Side-chain changes in a nanobody designed against a bacterial PqqD family protein

Target, a PqqD family protein: MKPETRLGPNTADVAAKVIDGEAIIMNLANGLYFSMDEVGSAVWEMVEAGFSLGEMSDRLQARYDADRETIAGDVNRIAQQLLDEGLVVETEADAPLNDGPGGDGGGGSYAAPTLNRYDDMADLLALDPPMPGLGALPE

Starting nanobody: QVQLVESGGGLVQAGDSLRLSCAASGRSSYLLYMGWFRQAPGKERERVASIDLLEVLIDYADSVKGRFTISRDNAKRTLYLQMNTLKPEDTAVYYCAARSMSRPVYWGQGTQVTVSS

Here is the predicted structure of the unmutated complex.
């Protein structure tokens, strides 16, 4: 994707929340859950704010101790993964919707973001009760 | 790991209400799915109600729809079950269960609910 590309949440099919520095995202169309760690949660917040991929890379470089090329590659990778999972859509906007997440400090330790996918979390019938000694069940 | 502790059970008369609570403690702060299960003597454990972390997937067993309400307070890491219009057939041990991002399912020790006619 090009640095000027802007993505936004697929609000028709996605519910998301950032909890304790981690983005938790559900695709309502298929019931799949996803998570992203600290850097990935910042990317998600910048997606919500309508930043371009280039602007995201600039913001992350200002916040973390990694070189621009590494960050830009990771942003492009994670953005493509979000698009492939139907979590984001391309937008026609030419500017951000807001100032995005606060960029506090610089030189923080960088870890490449990952999109974690949880295929079986939407079905509570998959809960397996491993409690033979807690009920009236004999051994 | 995660420990789940139920409270709020007891002996009540048909038509009464009870509110069960399940407090989660320990390492994980986000439990993606939480639910209430019950087991009556001589019967298999059945799902009563479930709720996801984002509170968009909420489900009930047919036998409790309209009478029971599941909710969660993510700030307190607590799951609730409001049980209204209780019937003798609601008598059971009620278990709280939760599933995190990892495979292990956590279970509470259960709280007894007894509804006399």
């Amino acid at each position: 994707m090009k640095p000027e590309t802007r993505l936004g949440p697929n609000t028709a099919d996605v519910a998301a929340k950032v909890i304790d520095g981690e983005a938790i995202i559900m695709n309502l169309a298929n019931g799949l859950y996803f998570s992203m760690d600290e850097v990935g949660s910042a990317v998600w917040e910048m997606v919500e704010a309508g930043f371009s991929l280039g602007e995201m890379s600039d913001r992350l470089q200002a916040r973390y101790d990694a070189d621009r090329e590494t960050i830009a590659g990771d942003v492009n990778r994670i953005a493509q993964q979000l698009l492939d999972e139907g979590l984001v859509v391309e937008t026609e906007a030419d500017a951000p919707l807001n100032d995005g997440p606060g960029g506090d400090g610089g030189g923080g330790s960088y870890a490449a973001p990952t999109l974690n996918r949880y295929d079986d979390m939407a079905d509570l019938l998959a809960l397996d009760p491993p409690m033979p000694g807690l009920g009236a069940l004999p051994e | 790991q995660v420990q789940l502790v139920e409270s709020g059970g007891g002996l009540v008369q048909a038509g009464d209400s009870l509110r069960l609570s399940c407090a989660a403690s320990g390492r994980s702060s986000y439990l993606l799915y939480m639910g209430w299960f019950r087991q009556a003597p001589g019967k298999e454990r059945e799902r009563v109600a479930s709720i996801d972390l984002l509170e968009v997937l909420i489900d009930y067993a047919d036998s409790v729809k309209g009478r029971f309400t599941i909710s969660r307070d993510n700030a307190k890491r607590t799951l609730y079950l409001q049980m209204n219009t209780l019937k003798p057939e609601d008598t059971a041990v009620y278990y709280c269960a939760a599933r995190s991002m990892s495979r292990p399912v956590y279970w509470g020790q259960g709280t007894q609910v007894t509804v006399s006619s």

The site combined target strands bearing I19, I24, M26, Y33 and Y118 with a loop running through M121, L124, L127 and P130. Target K17, D20 and E22 supplied charges beside this largely nonpolar surface. Nanobody residues are numbered sequentially along the chain, not by an antibody scheme.

All structures and outcomes here were computed, and no affinity was measured. Each variant was compared with the parent sequence, the best design up to that point.

Y30R/V105D increased predicted affinity and became the parent sequence. In CDR1, tyrosine had hydrogen-bonded to target E22 and touched I24. Arginine formed salt bridges with target D20 and E22 and hydrogen-bonded to the I19 backbone. In CDR3, aspartate gave up valine's contact with target L127. Charge pairing may have helped, but the changes were not separated.

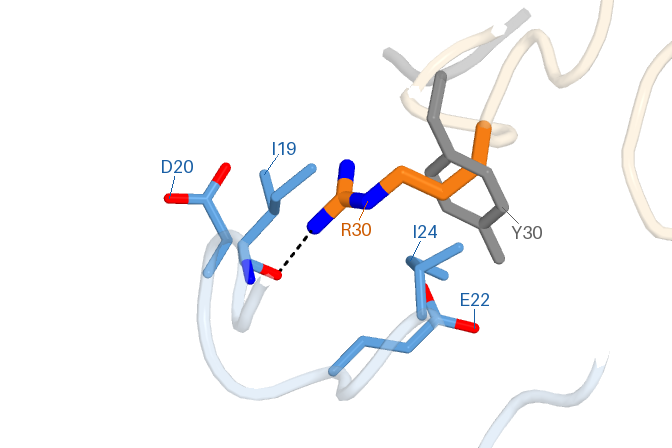
Y30R near target I19, D20, E22 and I24, with the old side chain gray, the new one orange and target residues blue. The close-ups each come from a single predicted structure, whose polar contacts are dashed; the discussion ignores those that don't recur across predictions.

With Y33R/L54D, predicted affinity decreased sharply, and no reliable binding arrangement emerged. The nanobody's Y33, in CDR1, had touched target Y33, M121 and L124, while L54, in CDR2, lay against target A15, A16, I24 and Y33. Either new charge could have been costly on these greasy surfaces.

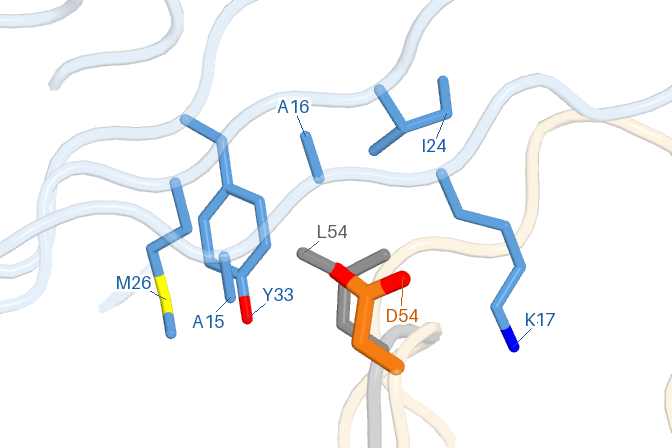
L54D laid onto the parent's pose, with target A15, A16, K17, I24, M26 and Y33.

D52S also caused a large decrease in predicted affinity and left the placement uncertain. The CDR2 aspartate had hydrogen-bonded to target Y33, and serine was perhaps too short to do so.

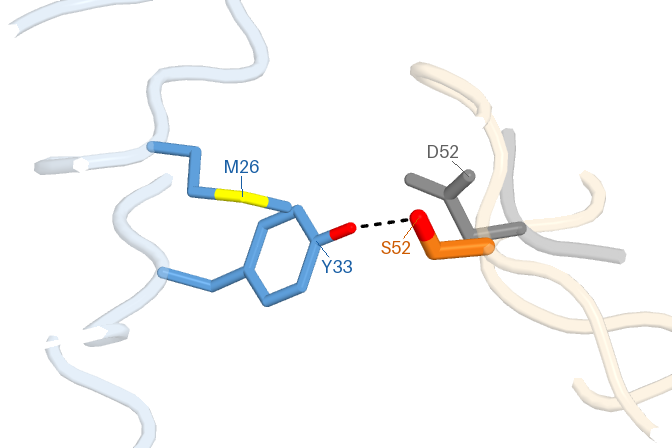
D52S beside target M26 and Y33.

Predicted affinity increased with M101F, which was carried forward. Methionine in CDR3 had touched target Y118. As the pose shifted, phenylalanine reached target I24 and Y33 as well, suggesting that a broad ring suited this aromatic, nonpolar patch.

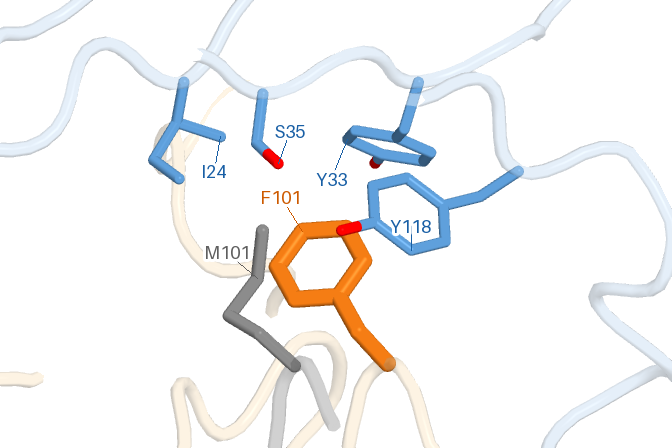
M101F with target I24, Y33, S35 and Y118.

L53I increased predicted affinity and joined the parent sequence. Both CDR2 side chains rested against target I19 and I24, so the contacts did not explain the gain.

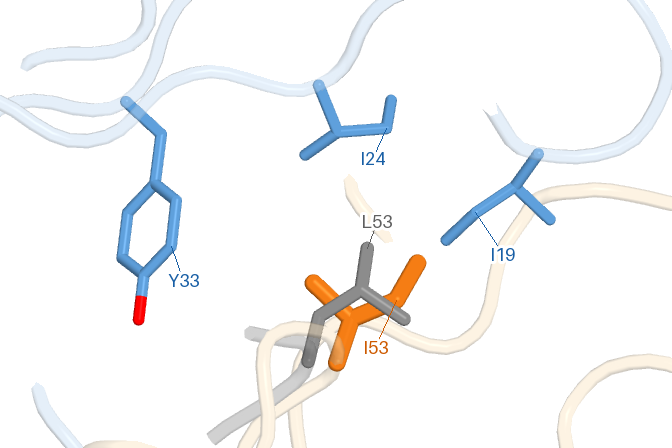
L53I beside target I19, I24 and Y33.

S50V left predicted affinity about the same and was not kept. Serine in CDR2 had grazed target L125, whereas valine leaned on L124. Neither this nonpolar contact nor a new salt bridge between nanobody R103 and target D120 brought a clear benefit.

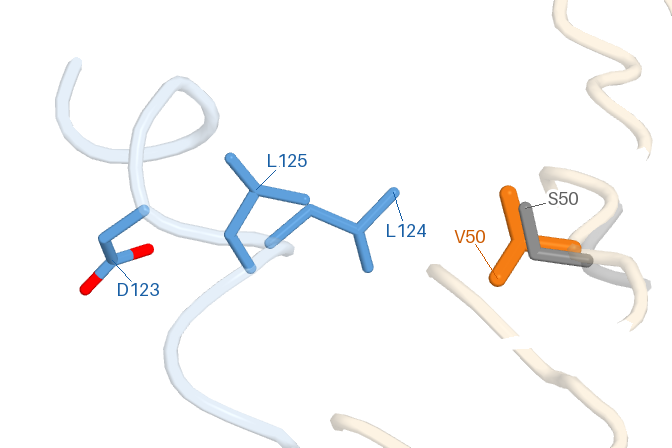
S50V near target D123, L124 and L125.

F101V decreased predicted affinity. Valine still touched target Y118 but no longer reached I24 or Y33, and nanobody I53 also lost target I24. This supported the idea that position 101 benefited from a side chain spanning the patch.

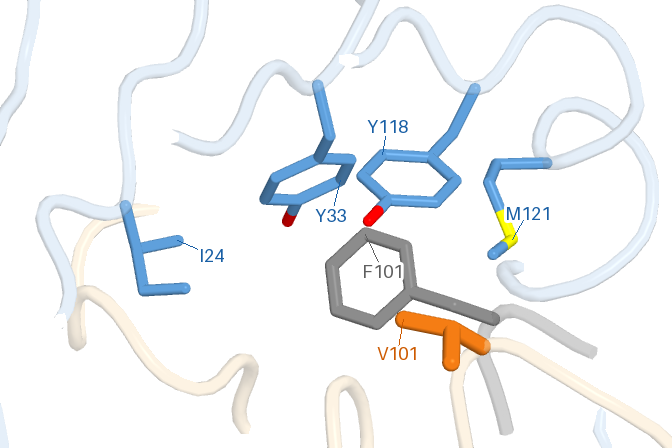
F101V with target I24, Y33, Y118 and M121.

Predicted affinity decreased greatly with L54Q. Leucine had nestled among target A15, A16, K17, I24, M26 and Y33. Glutamine retained A15 through K17 and hydrogen-bonded to the I24 backbone, but lost M26 and Y33. The polar bond apparently could not replace leucine's nonpolar fit.

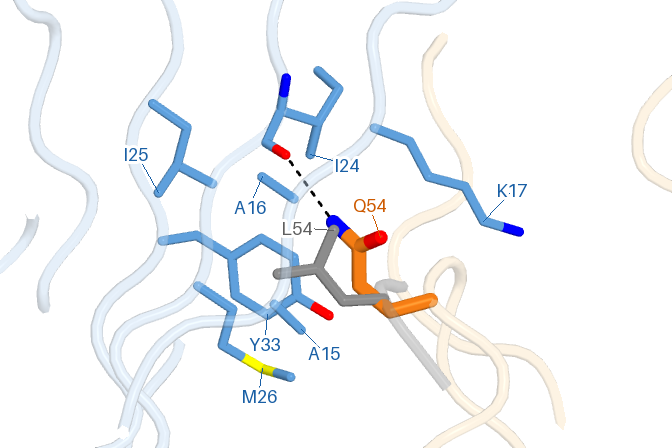
L54Q among target A15, A16, K17, I24, I25, M26 and Y33.

D52N/R103L made little difference to predicted affinity and was set aside. Although the pose moved, asparagine preserved the hydrogen bond to target Y33. Neither residue at CDR3 position 103 held a stable contact. Together with D52S, this suggested that reach and hydrogen bonding mattered more than charge at 52.

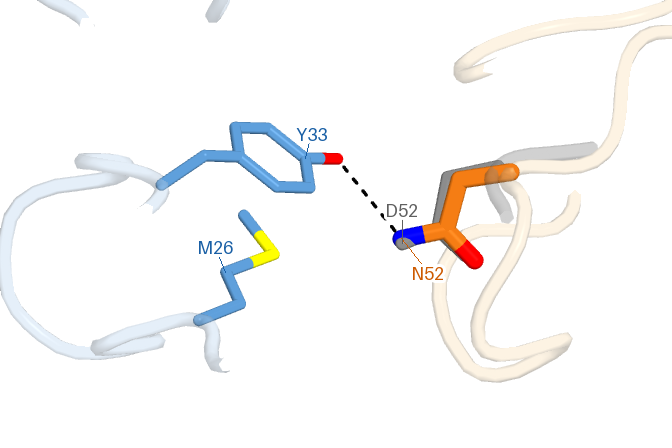
D52N beside target M26 and Y33.

L32P/L54Y produced a steep decrease in predicted affinity, with no dependable model of the complex. L32, in CDR1, had contacted target Y33 and M121. Proline may have distorted that loop, or tyrosine may have crowded the pocket that held L54.

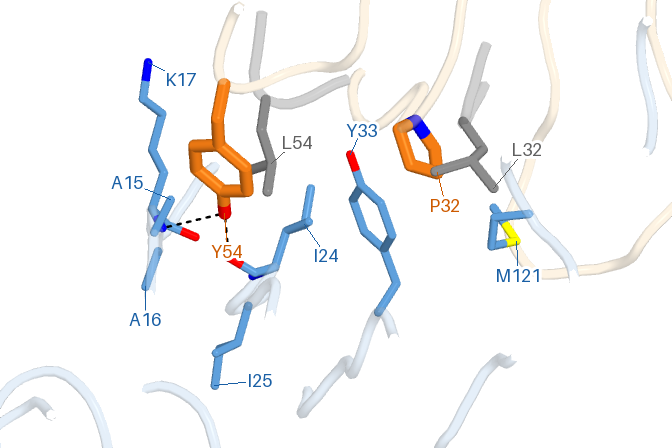
L54Y and L32P with target A15, A16, K17, I24, I25, Y33 and M121.

For E55D/A98L, predicted affinity decreased markedly. The shorter CDR2 acid kept the salt bridge to target K17, and CDR3 position 98 had no lasting target contact before or after. Elsewhere, nanobody I53 and N74 lost target I24 and I19, respectively, and nanobody R72 approached the like-charged K17. These rearrangements may have been costly, but could not be assigned to either change.

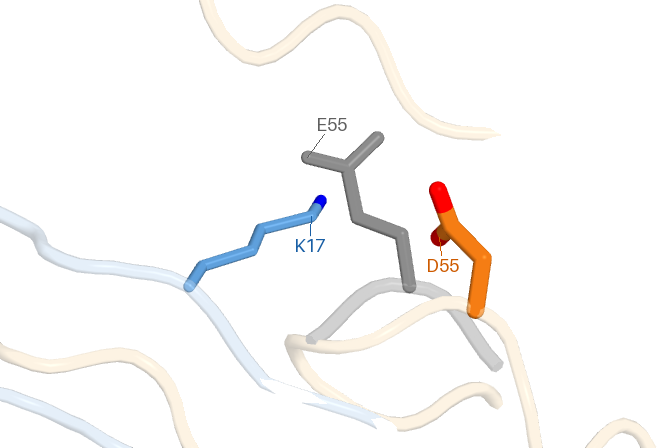
E55D beside target K17.

L54M decreased predicted affinity by a wide margin. Methionine kept most of leucine's neighbors and added target I25, but lost target Y33 as the pose shifted. Nonpolar character alone seemed insufficient, perhaps because a longer, unbranched chain fitted differently.

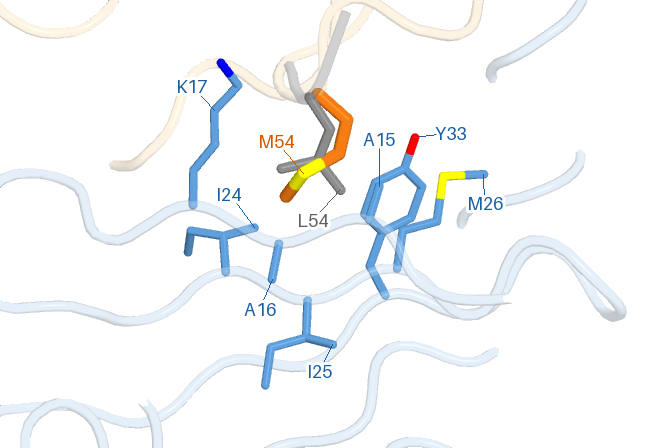
L54M among target A15, A16, K17, I24, I25, M26 and Y33.

Predicted affinity decreased with I53V/D105I. The smaller valine only brushed target I19 and I24, where isoleucine had sat firmly, and I105 made just a glancing contact with target D128. Looser packing at 53 was a plausible cause, though it was not isolated.

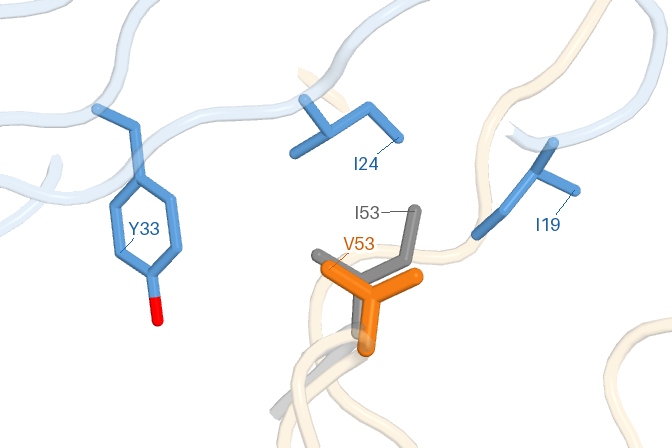
I53V beside target I19, I24 and Y33.

L54F brought a large decrease in predicted affinity. The ring retained all of leucine's partners and added target I25, but the pose shifted, nanobody E55 lost its salt bridge to target K17, and framework N74 left target I19. The extra bulk probably disturbed the surrounding interface.

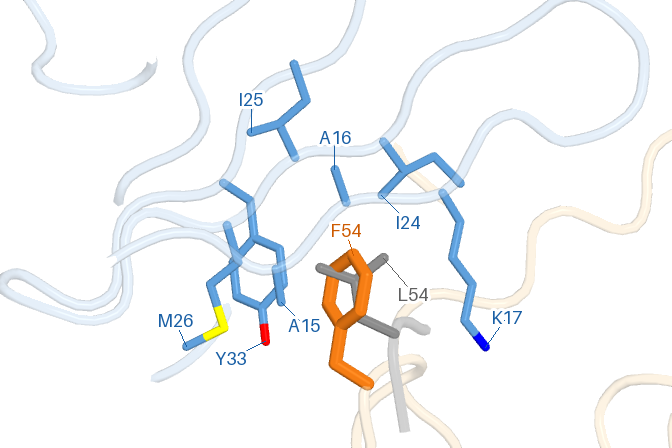
L54F among target A15, A16, K17, I24, I25, M26 and Y33.

With L32N/I53D, predicted affinity decreased heavily, and the nanobody could not be placed reliably. L32 had covered target Y33 and M121, and I53 had covered I19 and I24. Polar replacements would shed water there with little in return, which might explain the loss.

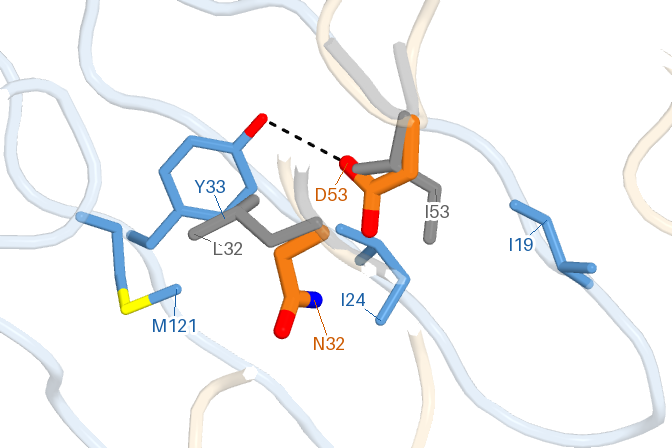
I53D and L32N with target I19, I24, Y33 and M121.

Predicted affinity was essentially unchanged by L57K, which was not retained. Both CDR2 residues touched target M26, so lysine's hydrocarbon stem may have stood in for leucine.

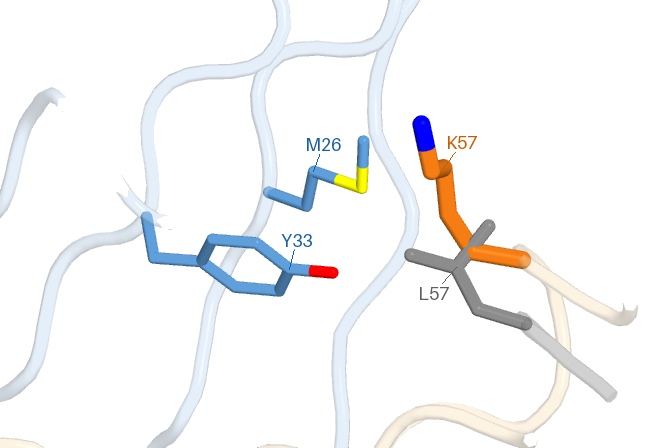
L57K near target M26 and Y33.

Restoring the original tyrosine with R30Y decreased predicted affinity. In this parent, arginine formed a salt bridge with target E22 and a hydrogen bond with Y118. Tyrosine instead hydrogen-bonded to E22 and the I19 backbone and lay against I19 and I24. Its broader contact did not mean a better outcome.

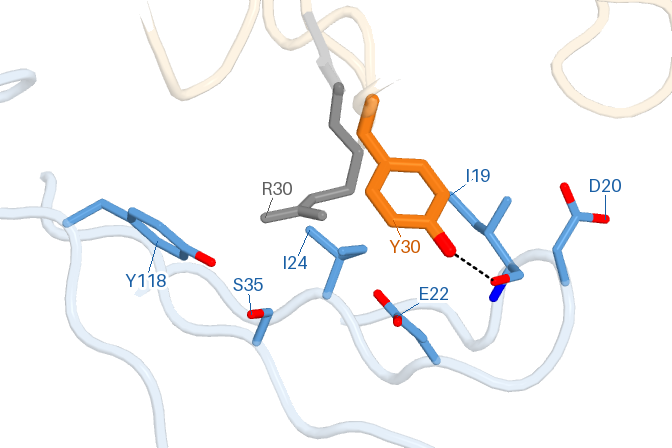
R30Y with target I19, D20, E22, I24, S35 and Y118.

R30H/P104Y increased predicted affinity and was adopted. Histidine exchanged arginine's salt bridge and Y118 bond for a hydrogen bond to target E22 and contact with I19 and I24, much as tyrosine had. Nanobody L54 gained target I25, while CDR3 position 104 stayed without a consistent contact. The smaller ring may have fitted better, or P104Y may have reshaped its loop; neither was tested alone.

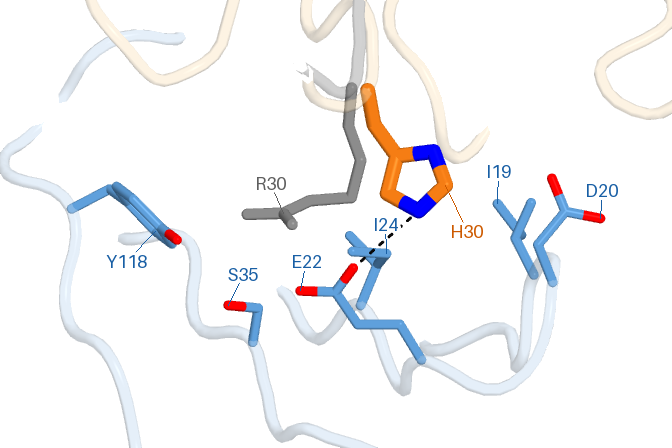
R30H with target I19, D20, E22, I24, S35 and Y118.

This variant was the best overall, differing from the start by Y30H/L53I/M101F/P104Y/V105D. Its predicted affinity was far higher, and its interface was modelled with confidence.

Final nanobody: QVQLVESGGGLVQAGDSLRLSCAASGRSSHLLYMGWFRQAPGKERERVASIDILEVLIDYADSVKGRFTISRDNAKRTLYLQMNTLKPEDTAVYYCAARSFSRYDYWGQGTQVTVSS

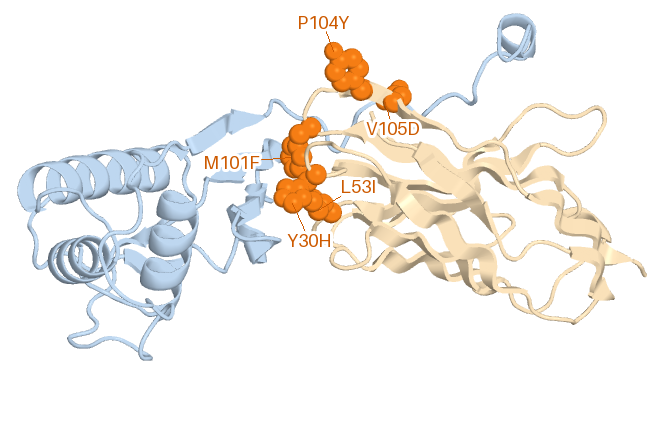
The final complex, with the target pale blue, the nanobody pale orange and side chains differing from the start as orange spheres.

For this target, the predictions favored a closely fitted nonpolar core: nanobody L54 between target A15, I24, M26 and Y33, I53 against I19 and I24, and an aromatic F101 spanning I24, Y33 and Y118. Nanobody L32 covered target Y33 and M121, though it was never changed alone. Framework F37, R45 and W107, with CDR3 R99, met the target loop from L124 to P130 and were not varied.

Around that core, the predictions favored aspartate or asparagine at 52 to hydrogen-bond with target Y33, and arginine or histidine at 30 facing E22, with histidine seen only alongside Y104. Nanobody E55 paired with target K17, while positions 50 and 57 tolerated the replacements tried. The predictions argued against shortening 52 to serine, shrinking 101 to valine and, most consistently, replacing L54, even with a nonpolar side chain that touched more of the target.